Antibody Fv design against a Roadblock/LAMTOR2 domain-containing protein from Methanomicrobiales

Target sequence: MLKQILNKFLILHDVQAAIVIQENGEIIQSMKSGIMIKEELQEVIATIMLDSKKTAAQFGNASLSMVFVEFSDHFLILGPVMEEFYLVVIAKNTANIGQITYEMKKNQDAIVSLL

Starting heavy (HC) and light (LC) variable domains, each numbered sequentially: VH: QVQLVQSGAEMKKPGSSVKVSCKASGGSFRKSSFDWVRQAPGQGLEWMGGIFVILDKTKYAEKFQGRLTITADRATNTAYMELSSLRFEDTAIYYCARDLSDLFSDIDQAYWGQGTLVTVSS VL: DIVMTQSPLSLPVTPGEPASISCRSNQSPPDSDGYSFINWYLQRPGQSPQVLIYFDSKRAPGVPDRFSGSGSGTDFTLKISRVEAEDVGVYYCMQATVTSYTFGPGTKVDIK

The predicted pose of the binder on its target:
Amino acid sequence: MLKQILNKFLILHDVQAAIVIQENGEIIQSMKSGIMIKEELQEVIATIMLDSKKTAAQFGNASLSMVFVEFSDHFLILGPVMEEFYLVVIAKNTANIGQITYEMKKNQDAIVSLL
Amino acid sequence: QVQLVQSGAEMKKPGSSVKVSCKASGGSFRKSSFDWVRQAPGQGLEWMGGIFVILDKTKYAEKFQGRLTITADRATNTAYMELSSLRFEDTAIYYCARDLSDLFSDIDQAYWGQGTLVTVSS
Amino acid sequence: DIVMTQSPLSLPVTPGEPASISCRSNQSPPDSDGYSFINWYLQRPGQSPQVLIYFDSKRAPGVPDRFSGSGSGTDFTLKISRVEAEDVGVYYCMQATVTSYTFGPGTKVDIK
């Protein structure tokens, strides 16, 4: 079900994790390959998304579309799927961000239908 | 250790209902999905439906919609199926299968219960 | 519903010999990307089924690397590079791309 859609991200070059997470930090479903992720990340993701929504609110009715966080060797790409739910992709900094964001948008409705 | 223990064999009459339990131990129950698969005597496997516990979302094979109810009880870590309006052809072994994964560990495993024989006869 | 077929339905083998099982769907899943989710299961005599392969080709934990899955579109294959005596049983493919999920009829693998 939801794992099937998340696996579409894991087959992309240098993608290491795909996660559906609630605004409160609850992980609904995840898949990963070749990466160890600490529990603290889920609280950090929730904080990033909440603060990003507050930032978007400063522009009137603007809604959050995507958040990119770049580390020295990784990207964290976050996008809303629907109210209270977000899709998070973790990839090496050599990954094709355009391909990842395209797939995130393309599969949004399918993910919504399973939530 | 992760284990799935199903309820015991049942003898049922046509037109009645049966409820089969699947008690899970180990791992996070709510981060699991459970599927029910049956096997009639001498036949292959047939997927019936499943539940994604954390969202309390169910899916049913079209053939069983209206007669099959799948539930999960987080307080007892038990998944259930209930099949109503039993027919002779519902005689089968009923299996529960658990899919369990965890982002923070390398656990990504599927587990099957031992099966529950349900015999429908008059 | 998507109908899955398997070939052969019966496969006698000699230990050490390779084996190959085909699985075919009667139509492509509605996912227009051509993406599919085919799982493979083994049911040994008198036992519950166990998963061997997820997502066409990903081995489940604890499954030996002599098992491999491949395929795309409507055609999928499970290969056993060197059959062992413990590999006897019925092998099922299942499409998990669309609801209702459907199994193939099974391939019985037996020692000659």
């Amino acid at each position: 079900m939801l794992k099937q859609i998340l696996n579409k991200f894991l087959i992309l070059h240098d993608v290491q994790a795909a996660i559906v997470i609630q605004e409160n930090g609850e992980i609904i479903q995840s898949m990963k390959s070749g990466i160890m992720i600490k529990e603290e990340l889920q609280e950090v993701i929730a904080t990033i998304m909440l603060d990003s929504k507050k930032t978007a609110a400063q522009f009137g009715n603007a809604s959050l579309s995507m958040v990119f966080v770049e580390f020295s060797d990784h990207f964290l790409i976050l996008g809303p799927v629907m109210e209270e739910f977000y899709l998070v992709v973790i990839a090496k900094n050599t990954a094709n961000i355009g391909q990842i964001t395209y797939e995130m948008k393309k599969n949004q409705d399918a993910i919504v239908s399973l939530l | 250790q992760v284990q799935l223990v199903q309820s015991g064999a049942e003898m049922k009459k046509p037109g009645s209902s049966v409820k089969v339990s699947c008690k899970a131990s180990g791992g996070s129950f709510r981060k699991s999905s459970f599927d029910w698969v049956r096997q009639a005597p001498g036949q292959g496997l047939e997927w019936m439906g499943g539940i994604f516990v954390i969202l309390d979302k169910t899916k049913y094979a079209e053939k069983f919609q209206g007669r099959l109810t799948i539930t999960a009880d987080r307080a007892t870590n038990t998944a259930y199926m209930e099949l109503s309006s039993l027919r002779f052809e519902d005689t089968a072994i009923y299996y529960c299968a658990r899919d369990l994964s965890d982002l923070f560990s390398d656990i990504d495993q599927a587990y099957w219960g031992q099966g529950t024989l349900v015999t429908v006869s008059s | 519903d998507i109908v899955m077929t398997q070939s052969p339905l019966s496969l006698p083998v000699t230990p050490g010999e390779p084996a190959s099982i085909s699985c075919r769907s009667n139509q492509s899943p509605p996912d227009s990307d051509g993406y599919s989710f085919i799982n493979w299961y083994l049911q040994r005599p008198g036992q519950s089924p166990q998963v061997l392969i997820y997502f066409d080709s990903k081995r489940a934990p604890g499954v030996p690397d002599r098992f491999s899955g491949s395929g795309s579109g409507t055609d999928f294959t499970l290969k056993i590079s060197r059959v062992e005596a413990e590999d006897v049983g019925v092998y099922y493919c299942m499409q998990a791309t669309v609801t209702s999920y459907t199994f193939g009829p099974g391939t019985k693998v037996d020692i000659k």

All structures and binding outcomes here are computed predictions, and none comes from an experiment.

1. The first candidate carries HC p.Asp99Asn, replacing a CDR-H3 carboxylate that forms a salt bridge with target Lys3. With this replacement, the binder is predicted to bind the target far less avidly. No reliable bound structure emerges. Asparagine keeps the shape but drops the charge, which suggests that an acid matters here. The starting design remains the incumbent.

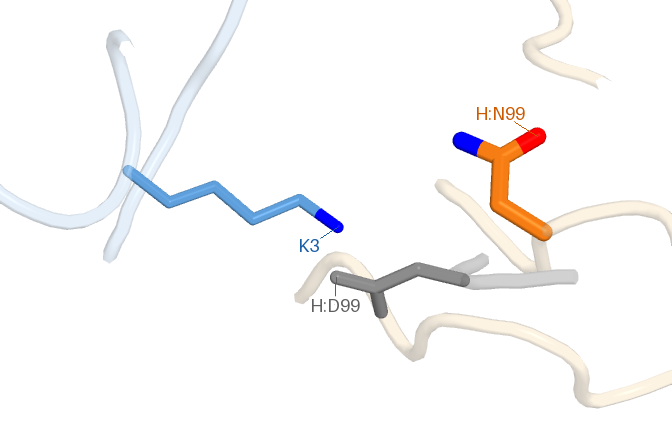
HC p.Asp99Asn beside target Lys3, with the old side chain gray, the new one orange and the target blue. The close-ups each come from a single predicted structure, whose polar contacts are dashed; only those that persist from model to model count as bonds in the text.

2. HC p.Leu103Gln/LC p.Phe37Glu replaces a leucine nestled against target Ile19, Ile27, Ser30, Lys32 and Ile37, and a ring resting on target Gln4. As a result, much of the predicted affinity is lost. The complex cannot be modelled with confidence. Both replacements make hydrophobic contact residues polar, so either could be responsible, and neither is kept.

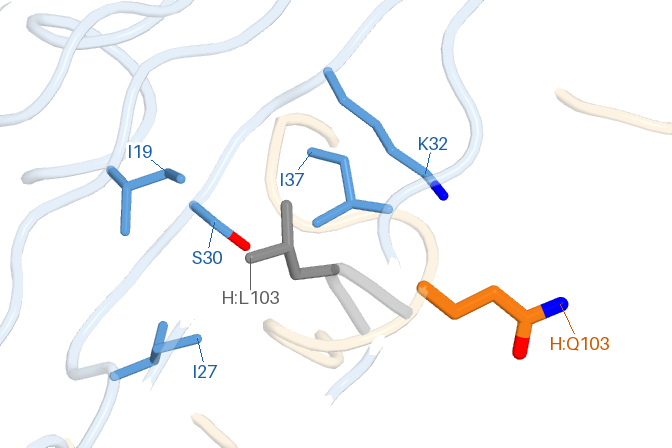
HC p.Leu103Gln, overlaid on the earlier pose, with target Ile19, Ile27, Ser30, Lys32 and Ile37.

3. In HC p.Phe104Ser/LC p.Tyr35Val, the outgoing phenylalanine covers target Ile27, Ile37, Lys38, Glu39 and Gln42, while the tyrosine meets target Lys8 and Ile11. The pair is likely a setback for predicted binding. LC Val35 keeps both neighbours and adds target Asn7, but HC Ser104 makes no lasting contact and HC Asp106 loses its salt bridge to target Lys32. The uncovered patch is a plausible cause, and the incumbent stays.

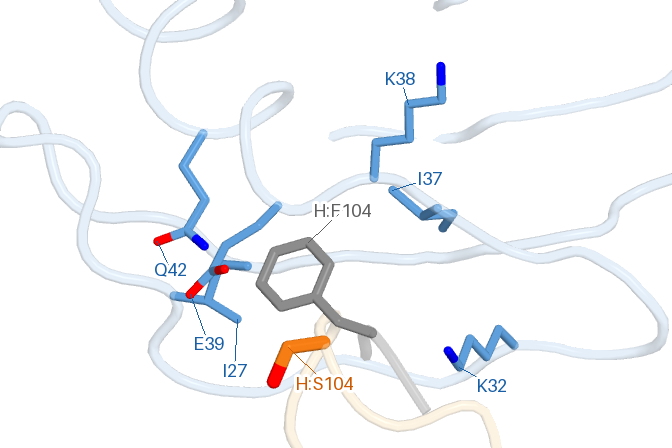
HC p.Phe104Ser with target Ile27, Lys32, Ile37, Lys38, Glu39 and Gln42.

4. HC p.Ile107Thr/LC p.Ser100Thr alters two CDR3 residues that have no stable contact with the target. With these replacements, the binder is expected to bind more avidly. Neither threonine engages the target either. Elsewhere, LC Tyr35 reaches target Gln4 and HC Asp99 lies against target Lys3, while LC Asp33 gives up a salt bridge to target Lys106. The contacts offer no clear explanation, though loop shape may contribute. This candidate becomes the incumbent.

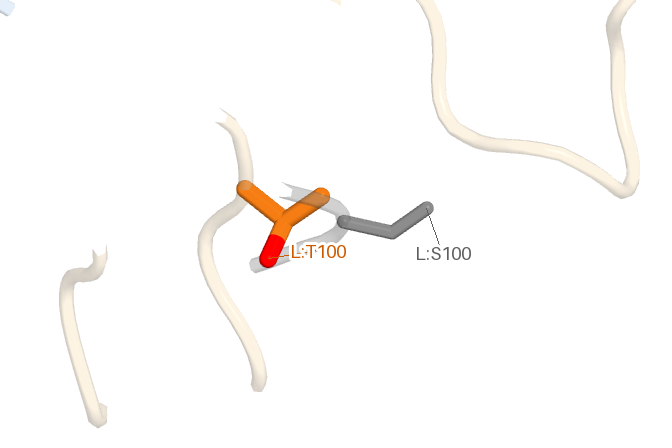
LC p.Ser100Thr, with no target residue near enough to draw.

5. HC p.Asp106Thr/LC p.Tyr35His replaces the salt-bridge partner of target Lys32 and a tyrosine that now touches target Gln4, Ile5, Lys8, Asn107 and Ala110, hydrogen bonding to Asn107. In consequence, predicted affinity is lost. HC Thr106 falls out of contact, and the smaller LC His35 keeps the hydrogen bond but misses target Ala110. Either loss could matter, and the incumbent is retained.

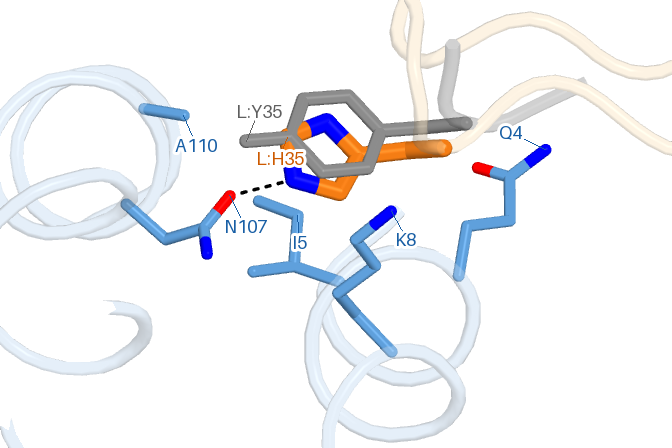
LC p.Tyr35His with target Gln4, Ile5, Lys8, Asn107 and Ala110.

6. HC p.Phe104Leu changes only the ring spanning target Ile27, Ile37, Lys38, Glu39 and Gln42. It is predicted to be a major setback. Leucine leaves that patch and merely grazes target Lys32. Hydrophobicity alone seems insufficient where a flat ring fitted, although the contacts do not explain why this fares worse than the serine-containing pair. HC Phe104 stays.

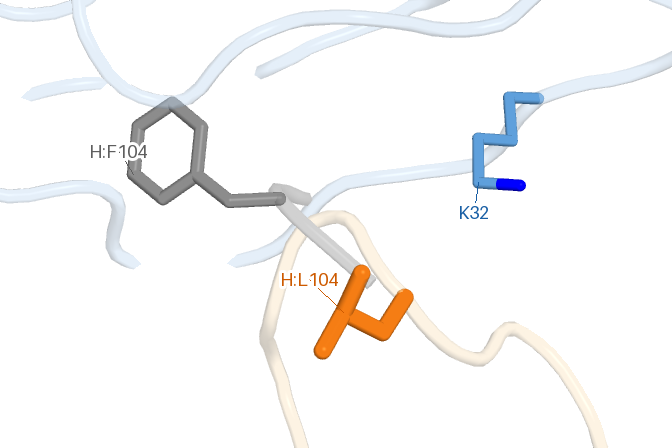
HC p.Phe104Leu near target Lys32, with the old binder overlaid on the new pose.

7. LC p.Phe37Trp enlarges the CDR-L1 ring that rests on target Gln4. With it, the binder is predicted to bind the target more avidly. Tryptophan extends along the target helix over Gln4, Asn7, Lys8 and Ile11, and hydrogen bonds to the Gln4 backbone. The wider ring and its NH donor probably outweigh the lost bond from LC Thr97 to that same backbone. This is the new incumbent.

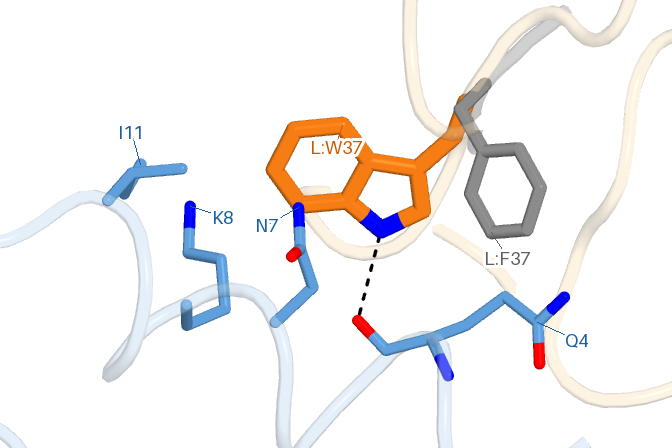
LC p.Phe37Trp with target Gln4, Asn7, Lys8 and Ile11.

8. HC p.Gln109Glu/LC p.Asp56Asn adds one negative charge and removes another, at positions lacking persistent target contact. As a result, predicted affinity is neither gained nor lost. Both new residues stay off the target, which may explain the indifference, though a backbone hydrogen bond from LC Gly34 to target Lys8 disappears. Neither is carried forward.

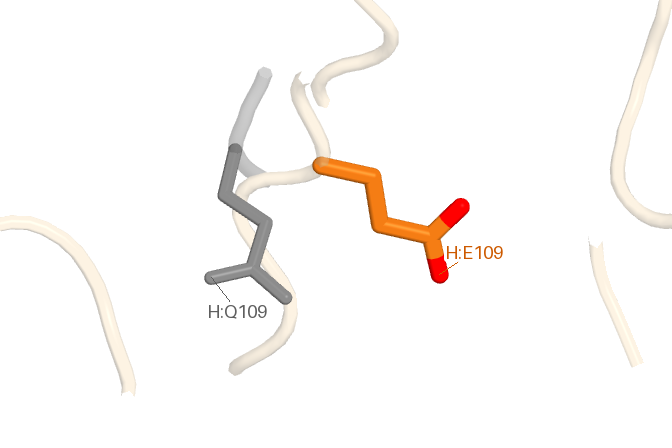
HC p.Gln109Glu, with no target residue within drawing range.

9. HC p.Ser101Asn/LC p.Thr99Ala replaces a serine hydrogen bonded to target Gln29 and a threonine brushing target Met1. The combination is likely a setback, as modelled. HC Asn101 keeps that bond, adds bonds to target Ser30 and touches target Lys3, but LC Ala99 and HC Trp47 both leave target Met1. LC Asp33 regains target Lys106 while approaching the like-charged target Glu103. These shifts may offset the added hydrogen bonds, and the incumbent stands.

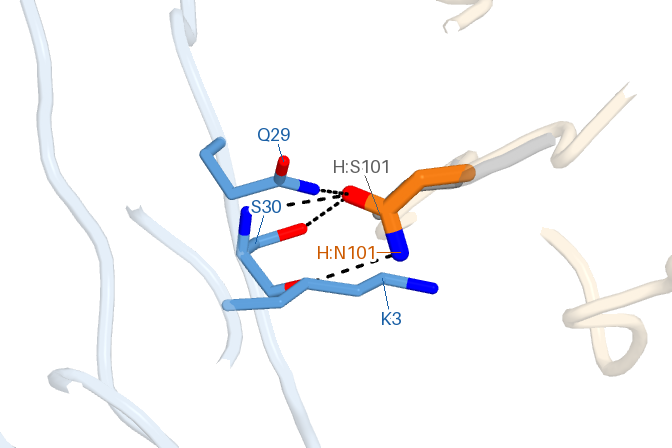
HC p.Ser101Asn with target Lys3, Gln29 and Ser30.

10. LC p.Tyr101Phe removes the hydroxyl from a ring lying against target Met1. With this replacement, the binder is expected to bind much as before. Phenylalanine makes the same contact, suggesting that the ring is what the methionine needs. The incumbent is unchanged.

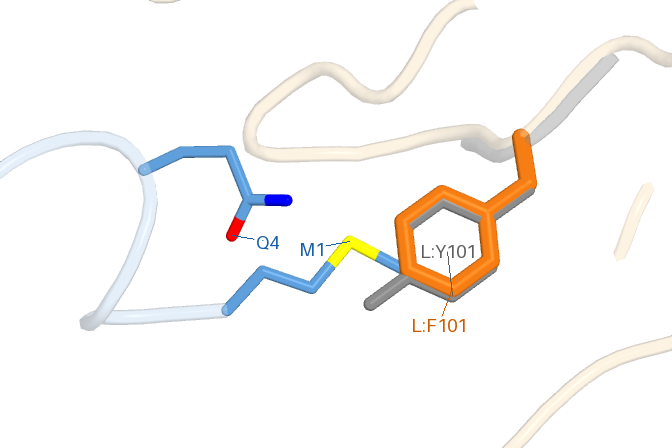
LC p.Tyr101Phe with target Met1 and Gln4.

11. The next candidate is HC p.Ser101Asn/HC p.Leu103Pro/LC p.Val98Ile/LC p.Tyr101Phe. The serine bonds to target Gln29, the leucine occupies the patch around target Ile27, the valine meets target Ile5 and Leu114, and the tyrosine meets target Met1. As a result of these replacements, predicted affinity is gained. HC Asn101 hydrogen bonds to target Lys3 and Gln29. HC Pro103 has a smaller footprint but retains target Ile27 and the backbone bond to target Lys32, while both LC residues keep their partners. Proline may stiffen the loop and isoleucine may fill its site better, but neither is tested alone. All four enter the incumbent.

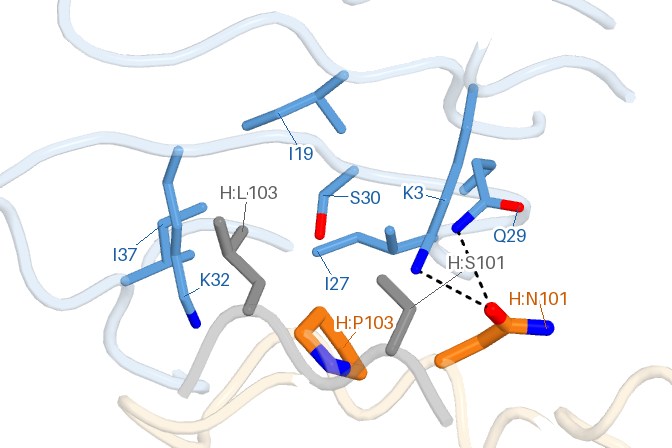
HC p.Leu103Pro/HC p.Ser101Asn with target Lys3, Ile19, Ile27, Gln29, Ser30, Lys32 and Ile37.

12. HC p.Asp102Gly/LC p.Thr100Leu replaces residues that only skim target Lys32 and Met1, respectively. The pair is predicted to be a setback. The new residues remain peripheral, but HC Asn101 loses its hydrogen bond to target Gln29, HC Pro103 its backbone bond to target Lys32, and HC Phe104 its contact with target Lys38. Glycine may loosen CDR-H3, though the leucine cannot be ruled out. Neither is kept.

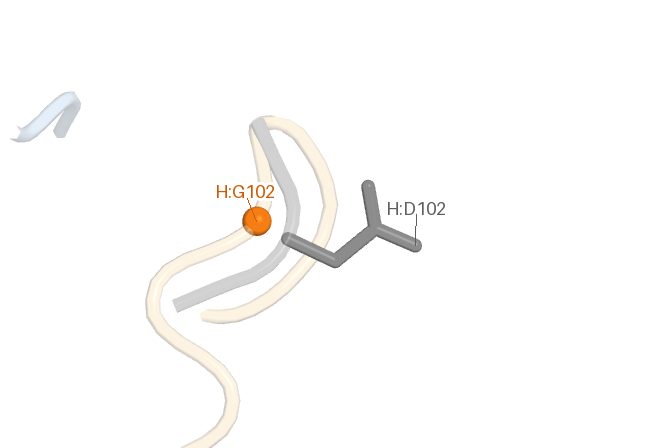
HC p.Asp102Gly, with no target residue close enough to show.

13. HC p.Asn101Gly/HC p.Phe104Trp/HC p.Asp108Phe/LC p.Ile98Tyr replaces, in order, the hydrogen-bond partner of target Lys3 and Gln29, the ring over the target Ile27 patch, a second acid paired with target Lys3, and the residue against target Ile5 and Leu114. With these, the binder is predicted to bind less avidly. HC Gly101 loses contact, HC Trp104 reaches only target Lys32 and Ile37, and HC Phe108 just brushes target Gln4. LC Tyr98 adds target Ala110, apparently too little to offset the lost CDR-H3 contacts. The incumbent holds.

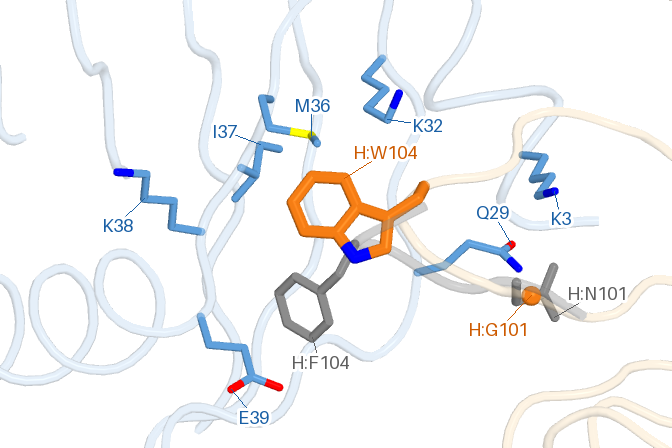
HC p.Phe104Trp/HC p.Asn101Gly with target Lys3, Gln29, Lys32, Met36, Ile37, Lys38 and Glu39.

14. HC p.Asp106Lys reverses the charge of a residue that now leans on target Met36. As a result, predicted affinity is essentially neither gained nor lost. Lysine keeps that contact, so charge here seems unimportant in this background. The salt bridge from HC Asp99 to target Lys3 also lapses, hinting that this bond alone may not explain candidate 1. The replacement is not adopted.

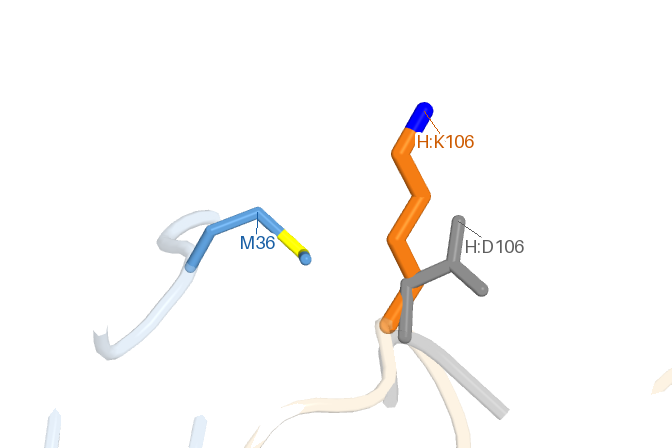
HC p.Asp106Lys beside target Met36.

The best design is candidate 11, which also inherits the replacements of candidates 4 and 7. It has a confidently modelled interface and is predicted to bind far better than the start.

Final sequence: VH: QVQLVQSGAEMKKPGSSVKVSCKASGGSFRKSSFDWVRQAPGQGLEWMGGIFVILDKTKYAEKFQGRLTITADRATNTAYMELSSLRFEDTAIYYCARDLNDPFSDTDQAYWGQGTLVTVSS VL: DIVMTQSPLSLPVTPGEPASISCRSNQSPPDSDGYSWINWYLQRPGQSPQVLIYFDSKRAPGVPDRFSGSGSGTDFTLKISRVEAEDVGVYYCMQATITTFTFGPGTKVDIK

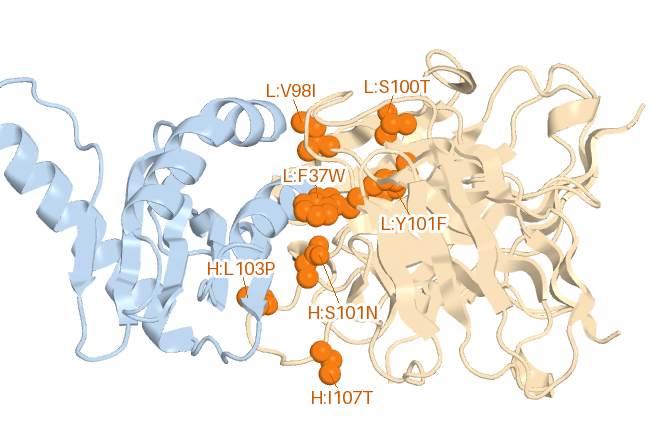
The final complex, with the target pale blue, the binder pale orange and side chains differing from the start as orange spheres.

Against this target, the predictions favor tryptophan at LC 37 along the helix from target Gln4 to Ile11, phenylalanine at HC 104 over the target Ile27 and Ile37 patch, and aspartate at HC 99 near target Lys3. Single replacements support each of these.

With less direct evidence, they favor an acid at HC 108, a hydrogen-bonding residue at HC 101 for target Gln29, proline or leucine at HC 103, tyrosine at LC 35, and an aliphatic side chain at LC 98 for target Ile5 and Leu114. Either tyrosine or phenylalanine serves at LC 101 against target Met1. The untested CDR-H2 residues Phe52, Ile54 and Leu55 cover target Ile28 in both the starting and final models, and HC Arg30 pairs with target Glu26.

The predictions argue against neutralizing HC Asp99 or resizing HC Phe104. More tentatively, since these changes come in combinations, they disfavor polar replacements at HC 103 and LC 37 and glycine at HC 101 or 102.